Student: The target is a bacterial antitoxin Xre/MbcA/ParS-like toxin-binding domain-containing protein.

Target sequence: MPVATEQKVRALADDLRSQRRLAELLGVNPAQVSRWLRGQGIDEVNAARVEVLELVMSQLLRLYPSDLALRWLEGVNPHLGDRRPVDLIRCGRAAEVLDAIAAERTAALV

Starting minibinder: SLKKELKELMDKLINADSPKEQKKIIKEIIDVLDKLVKAAKSKKDKAKFKRMYEFFKELLKKVSQGKISVPGTIFAVERMKKELQ

Predicted starting complex, target first:
């Protein structure tokens, strides 16, 4: 059964340990995240962003503990030409971020 | 002491904010480890420092090639420390 978007928002907030950080990654204010968690409807555009971010976080957390995964998302990344994964996610280029995670997985096997 | 210097450099590595900074610190770690291998008085210490030396040589290659991120480097170092106790 598919996971409801509200459940994914809740899981993301837990993984990030901050509704504020989740809001920053989605490009929305924290009040919007709070409203979604209270069961108010999420619009189609933000629901799609939540789906993509949940996939990114699930892949990163298979590699790193949460503190390092957060640093990975927010830091310049050599697999992305020194661009930040969060910036690419915000501008709809999450496929490149997923490719960078795959490259990171190979390199982390030192 | 060389052991104290190694510990300080490893702390600097974990706190570094860029691959360029990490690359510089790793080069310094390799130099200190080379000296520790040559100065080691026990076979156990010598083997440990040689394993660390080889690990950081491989890590330097990955950092220099742009194949590993700052958190990836930190994770690799912490994992190596666990394996060597």

All structures and binding effects discussed here are computed predictions, not measurements.

The first mutation is P19R, in binder helix 2, where the proline has no stable contact with the target. Is it a gain, a loss or neutral for binding?

Tutor: A predicted gain. R19 rests against target P78 and forms a salt bridge with target D82. The long, positive side chain probably helps by reaching an acidic partner that proline cannot. This variant becomes the baseline.

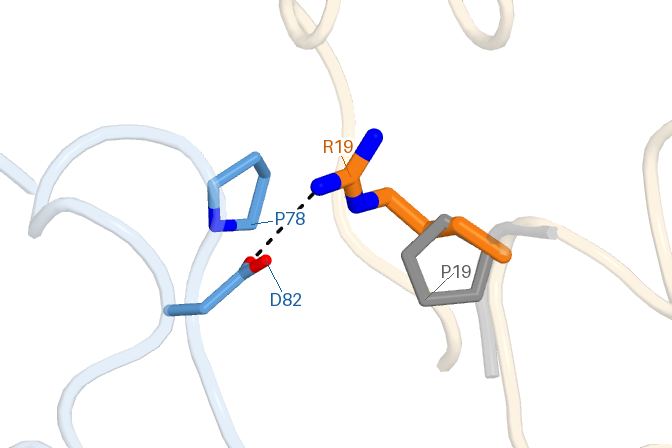
P19R beside target P78 and D82, with the old side chain in gray, the new one in orange and target residues in blue. These views use one predicted model apiece and draw its polar contacts as dashes; some don't hold up in repeat predictions, and the text doesn't count them.

Student: Binder I74, in helix 4, packs against target L68. Is the binder worse than the baseline after I74T?

Tutor: No, it is predicted to bind about the same. T74 still meets target L68, which may be enough here. Elsewhere, binder S69 gains a hydrogen bond to target W72, while binder A16 loses its backbone hydrogen bond to target R71. The baseline keeps I74.

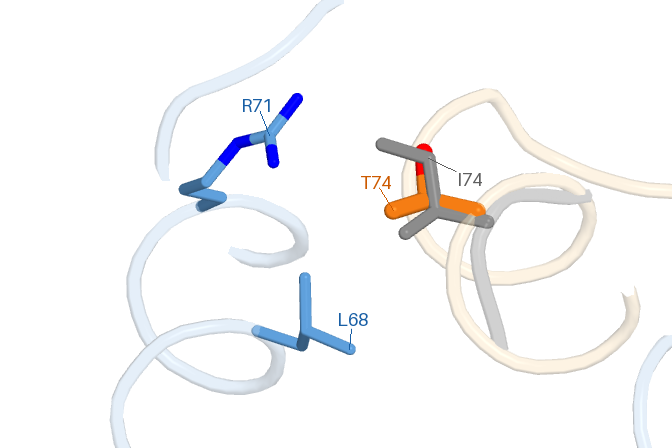
I74T with target L68 and R71.

Student: Binder S69, in a loop, hydrogen-bonds to target E104 through both backbone and side chain. Is S69N worth synthesizing for tighter binding?

Tutor: No, it is predicted to bind far worse. No reliable bound arrangement emerges, so its contacts are unknown. Asparagine can form hydrogen bonds too, but its larger amide may not fit where the serine hydroxyl does.

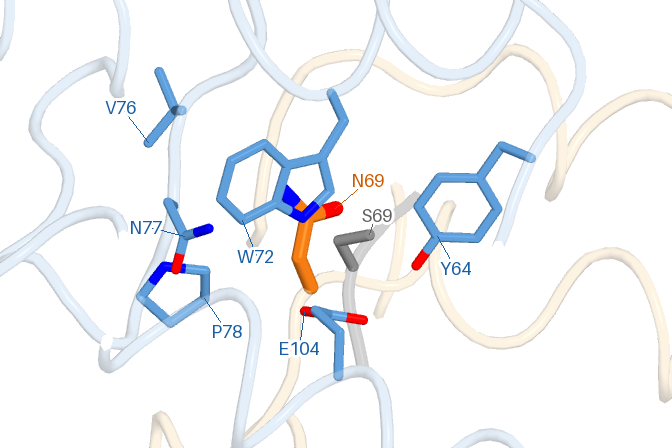
S69N with nearby target residues, including W72, N77 and E104.

Student: Binder F75, in helix 4, lies against target Y64, P65 and L68. Is F75Y predicted to bind more strongly?

Tutor: No, it appears comparable. Tyrosine covers the same residues, suggesting that the ring does the work and the hydroxyl adds little. Binder K62 also loses its packing against target V110. F75 stays.

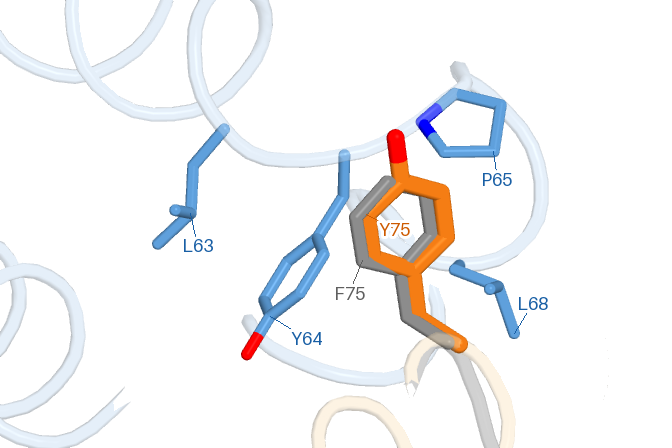
F75Y with target L63, Y64, P65 and L68.

Student: Binder K62, in helix 3, hydrogen-bonds to the backbone of target A107 and leans on target V110. What happens to binding with K62H?

Tutor: It is expected to stay level. H62 makes no lasting contact with the target, so the lysine's interactions seem dispensable. The baseline is unchanged.

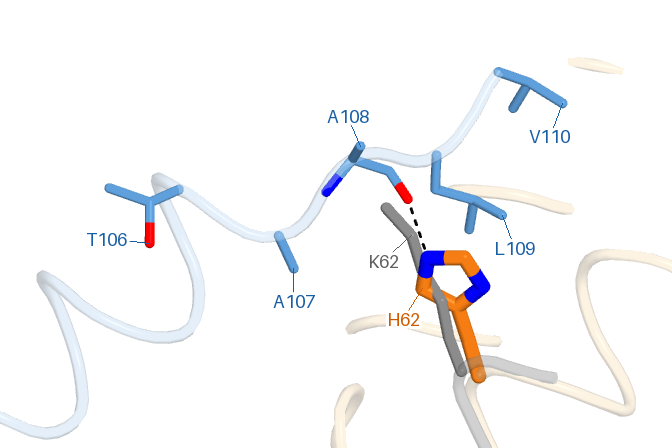
K62H beside the target stretch from T106 to V110.

Student: How would you characterise F75H, which replaces the binder's phenyl ring on target Y64, P65 and L68?

Tutor: Unchanged binding is predicted. H75 keeps target Y64 and L68, gives up P65 and hydrogen-bonds to the backbone of target L63. A more polar aromatic ring apparently serves as well, perhaps helped by that bond, but it is not adopted.

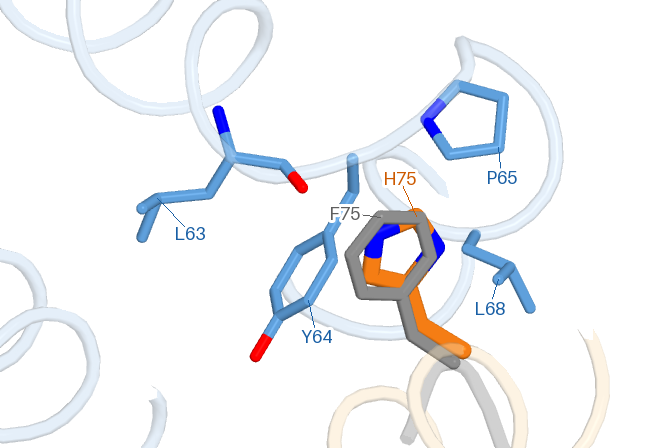
F75H with target L63, Y64, P65 and L68.

Student: Binder L59, in helix 3, only grazes target V110. Is L59D a gain, a loss or neutral?

Tutor: A large predicted loss, with no dependable placement on the target. Such a faint contact does not explain it. The leucine may support the binder's own hydrophobic core, where a charged aspartate would be costly to bury.

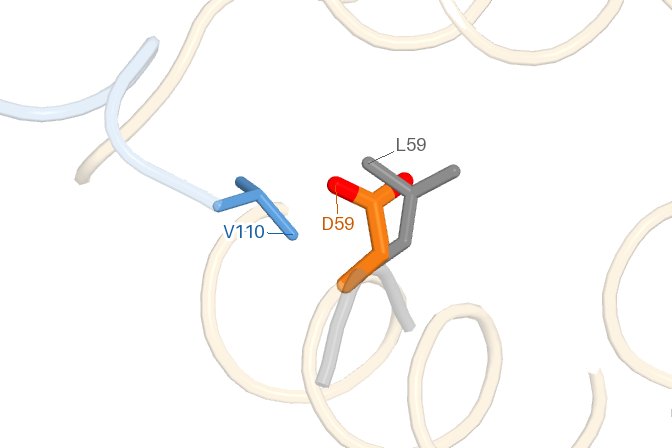
L59D laid onto the earlier design's pose, near target V110.

Student: Binder I68, in a loop, lightly touches target P78, E104 and A107. Does I68L make a worse binder than the baseline?

Tutor: No, it is predicted to bind better. Binder L68 brushes the same residues plus target H79 and A108. All these contacts remain light, but moving the side chain's branch away from the backbone may let the loop settle more comfortably. The baseline now carries P19R and I68L.

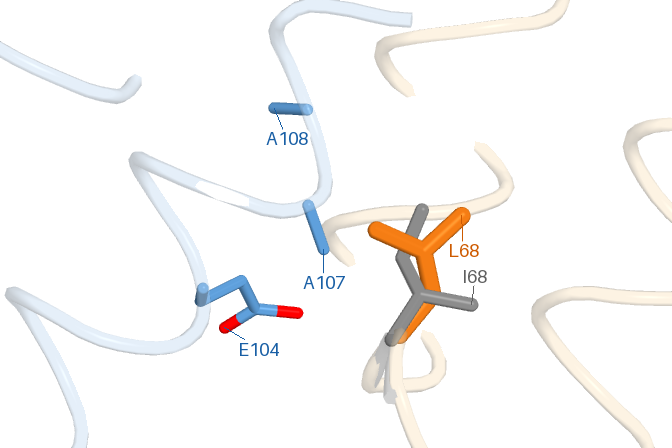
I68L with target E104, A107 and A108.

Student: On this new baseline, binder I74 still rests on the target's L68. Is I74T worth synthesizing here for tighter binding?

Tutor: Probably not, since predicted binding looks unchanged. Threonine again keeps the contact, and binder A16 again loses its backbone bond to target R71. The full bulk of isoleucine seems unnecessary, though I74 remains.

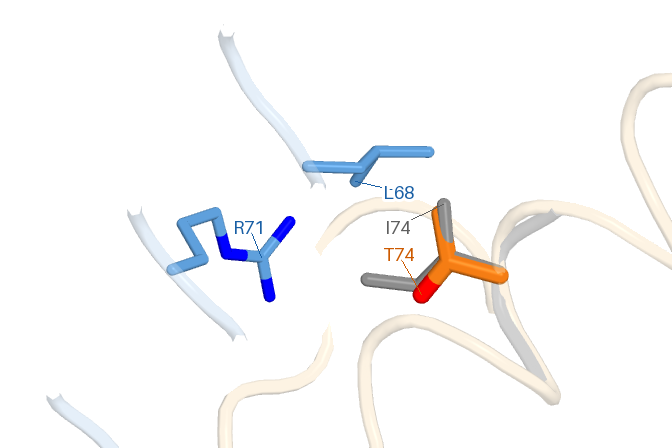
I74T in the newer baseline, with target L68 and R71.

Student: Binder N15, in helix 1, has no persistent target contact. Is N15K predicted to bind more strongly?

Tutor: No, it looks comparable and is not carried forward. The lysine finds no steady partner either. Added positive charge presumably does little without something to pair with.

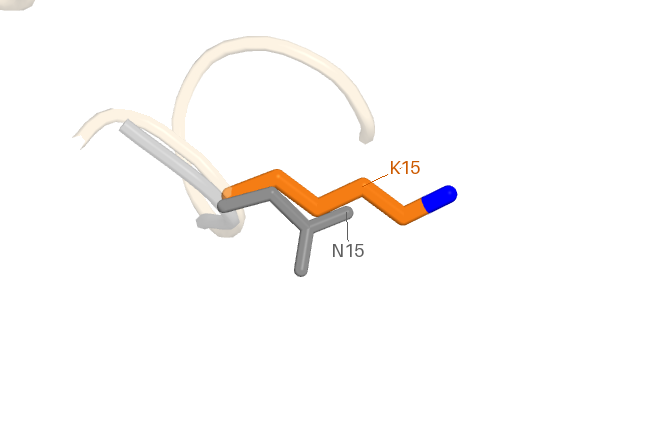
N15K, with no target residue close enough to be drawn.

Student: Binder L68 skims target P78, H79, E104, A107 and A108. What happens to binding with L68V?

Tutor: It is predicted to deteriorate. Valine retains only light contact with target P78 and E104. It is shorter than leucine and, like isoleucine, branches next to the backbone, so both reach and shape may favor leucine, which stays.

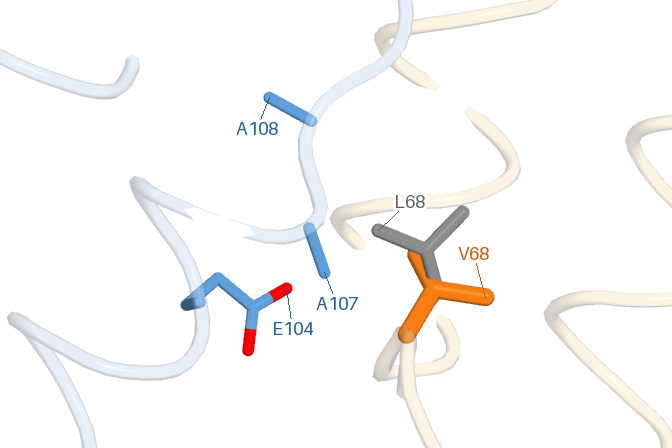
L68V with target E104, A107 and A108.

Student: How would you characterise K62M, replacing the binder lysine that bonds to the backbone of target A107 and touches target V110?

Tutor: Computed binding is unchanged. Methionine packs against target A107 without the hydrogen bond. As with histidine, losing that bond seems to cost little, perhaps because water satisfies these groups about as well. K62 is retained.

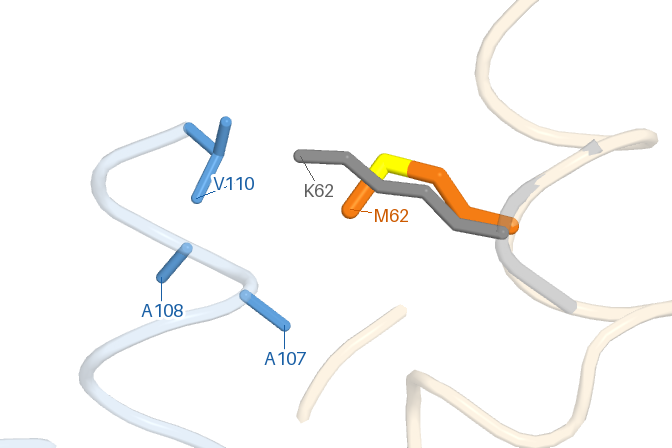
K62M with target A107, A108 and V110.

Student: S69D changes the binder serine that hydrogen-bonds to target E104. Gain, loss or neutral?

Tutor: A large loss is predicted, and the binder has no convincing docked position. Aspartate would put a negative charge beside target E104. Repulsion is plausible, but neutral asparagine also fares badly, so size or hydrogen-bond geometry probably matters too.

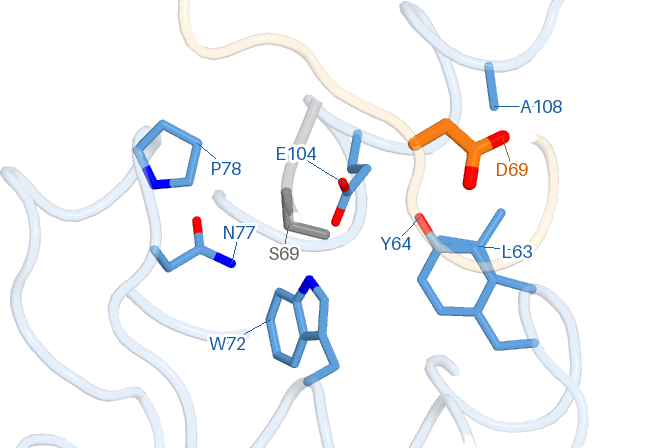
S69D laid onto the earlier design's pose, among target residues including W72, P78 and E104.

Student: Binder E78, in helix 4, makes glancing contact with target L68. Is the binder worse than the baseline after E78I?

Tutor: No, modelled binding is about the same. Isoleucine makes no consistent target contact, so this position probably lies too far toward the edge for extra hydrophobicity to help. The baseline keeps E78.

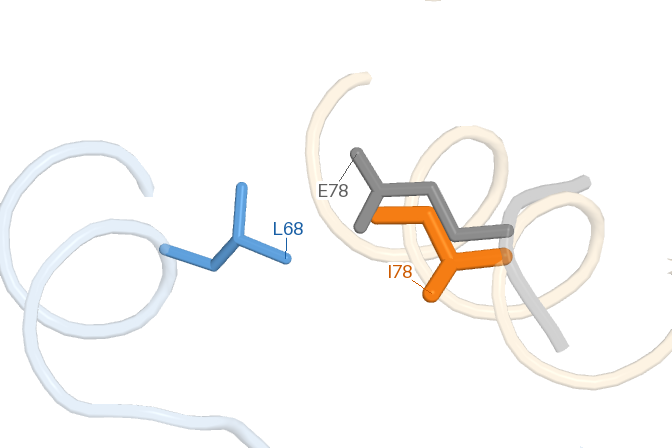
E78I near target L68.

Student: F75K puts lysine in place of the binder ring that covers target Y64, P65 and L68. Is it worth synthesizing for tighter binding?

Tutor: No, it is expected to bind worse. K75 hydrogen-bonds to the backbone of target L63 and packs against L63 and Y64, but leaves P65 and L68. Target Y64 also gains packing from binder P71 and a backbone hydrogen bond from binder G72. These additions apparently cannot replace a ring lying against target L68.

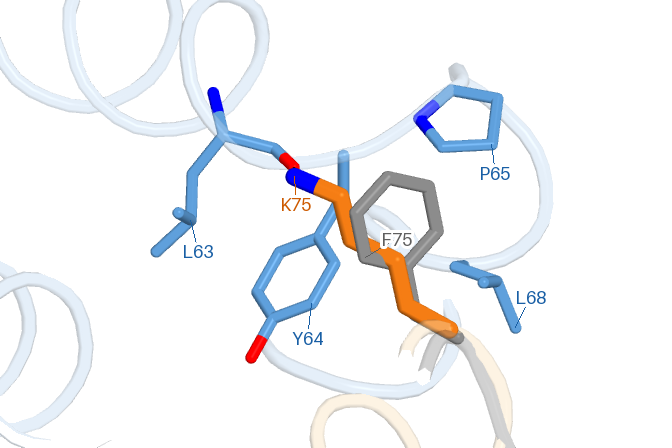
F75K with target L63, Y64, P65 and L68.

Student: Binder A16, in a loop, makes a backbone hydrogen bond to target R71. Is A16G predicted to bind more strongly?

Tutor: No, it appears comparable. Glycine makes the same bond, which needs no side chain, so the alanine methyl seems to contribute little. A16 stays.

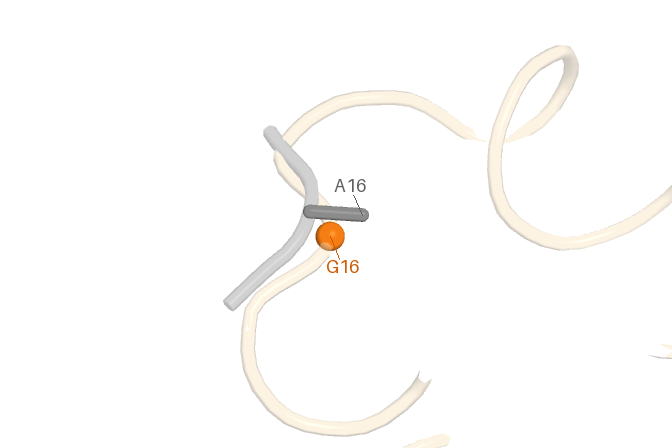
A16G, with no target residue near enough to be drawn.

Student: Binder P71, in helix 4, nestles against target L68, R71 and W72. What happens to binding with P71Y?

Tutor: It is predicted to deteriorate sharply. Tyrosine touches the same residues plus target G75, and binder F55 gains contact with target V110, while binder A16 loses its bond to target R71. That bond also disappears harmlessly with I74T, so the contacts alone do not explain the drop. The bulky ring may disturb a close fit, or proline's rigidity may be needed.

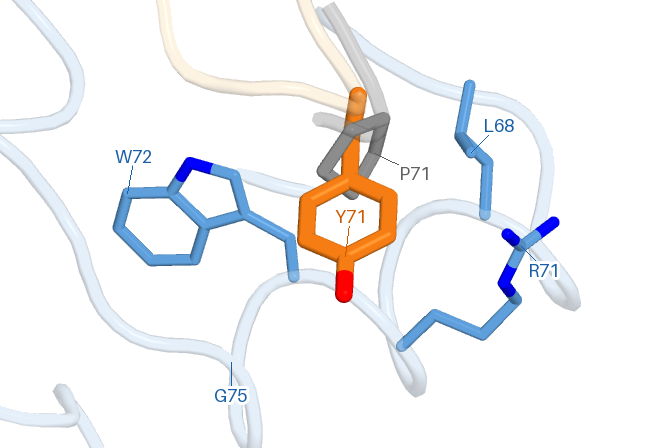
P71Y with target L68, R71, W72 and G75.

Student: How would you characterise S69F, which swaps the binder hydroxyl bonded to target E104 for a phenyl ring?

Tutor: Severely impaired binding is predicted, with no trustworthy model of the complex. Phenylalanine cannot make the side-chain hydrogen bond and is probably too large for the space, in keeping with the other replacements here.

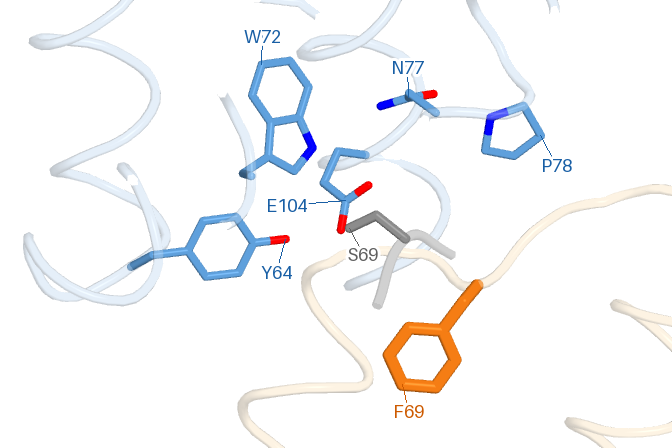
S69F with target Y64, W72, N77, P78 and E104.

Student: F75V puts valine at the binder position that meets target Y64, P65 and L68. Gain, loss or neutral?

Tutor: A predicted loss. Valine reaches only target Y64, which binder P71 now also touches. Since tyrosine and histidine hold level while lysine and valine do not, this patch seems to prefer a flat ring spanning target Y64 and L68.

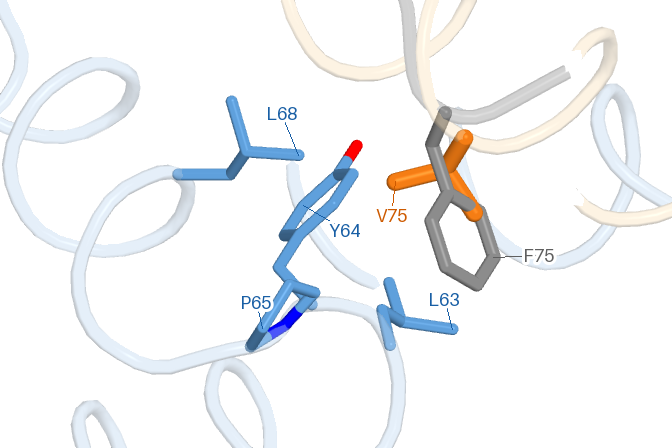
F75V with target L63, Y64, P65 and L68.

Student: Which design is best overall?

Tutor: The one carrying P19R and I68L, which is predicted to bind far better than the start and has a confidently modelled interface.

Final sequence: SLKKELKELMDKLINADSRKEQKKIIKEIIDVLDKLVKAAKSKKDKAKFKRMYEFFKELLKKVSQGKLSVPGTIFAVERMKKELQ

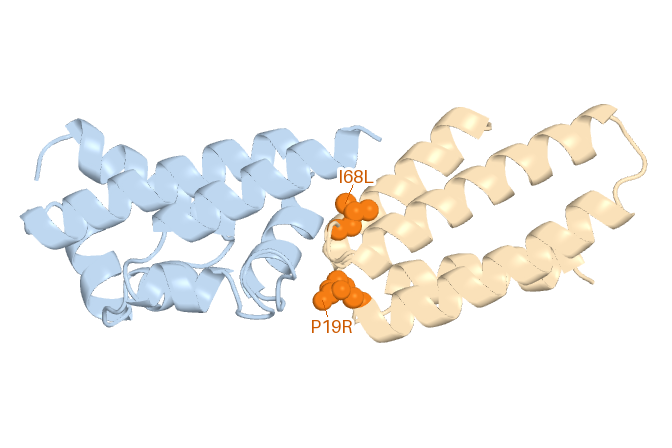
The final complex, with the target in pale blue, the binder in pale orange and side chains that differ from the start as orange spheres.

Student: What does this target want from a binder?

Tutor: The predictions favor a close-fitting centre, with binder S69 hydrogen-bonded to target E104 and compact binder P71 against target L68, R71 and W72. They also favor an aromatic ring at binder position 75, across target Y64 and L68. The gains come from arginine at binder position 19, reaching target P78 and D82, and from leucine rather than isoleucine or valine at binder position 68.

Binder positions 15, 16, 62, 74 and 78 tolerate the mutations tried, without predicted benefit. The final model also shows binder D17 in a salt bridge with target R71, binder E58 against target V110 and the backbone of binder K67 bonded to target H79, though no variant tests these.

The predictions argue against enlarging binder S69, putting a bulky ring at position 71 or removing the ring at position 75. They also disfavor an acidic residue in place of binder L59, which hardly meets the target but may hold the binder in shape.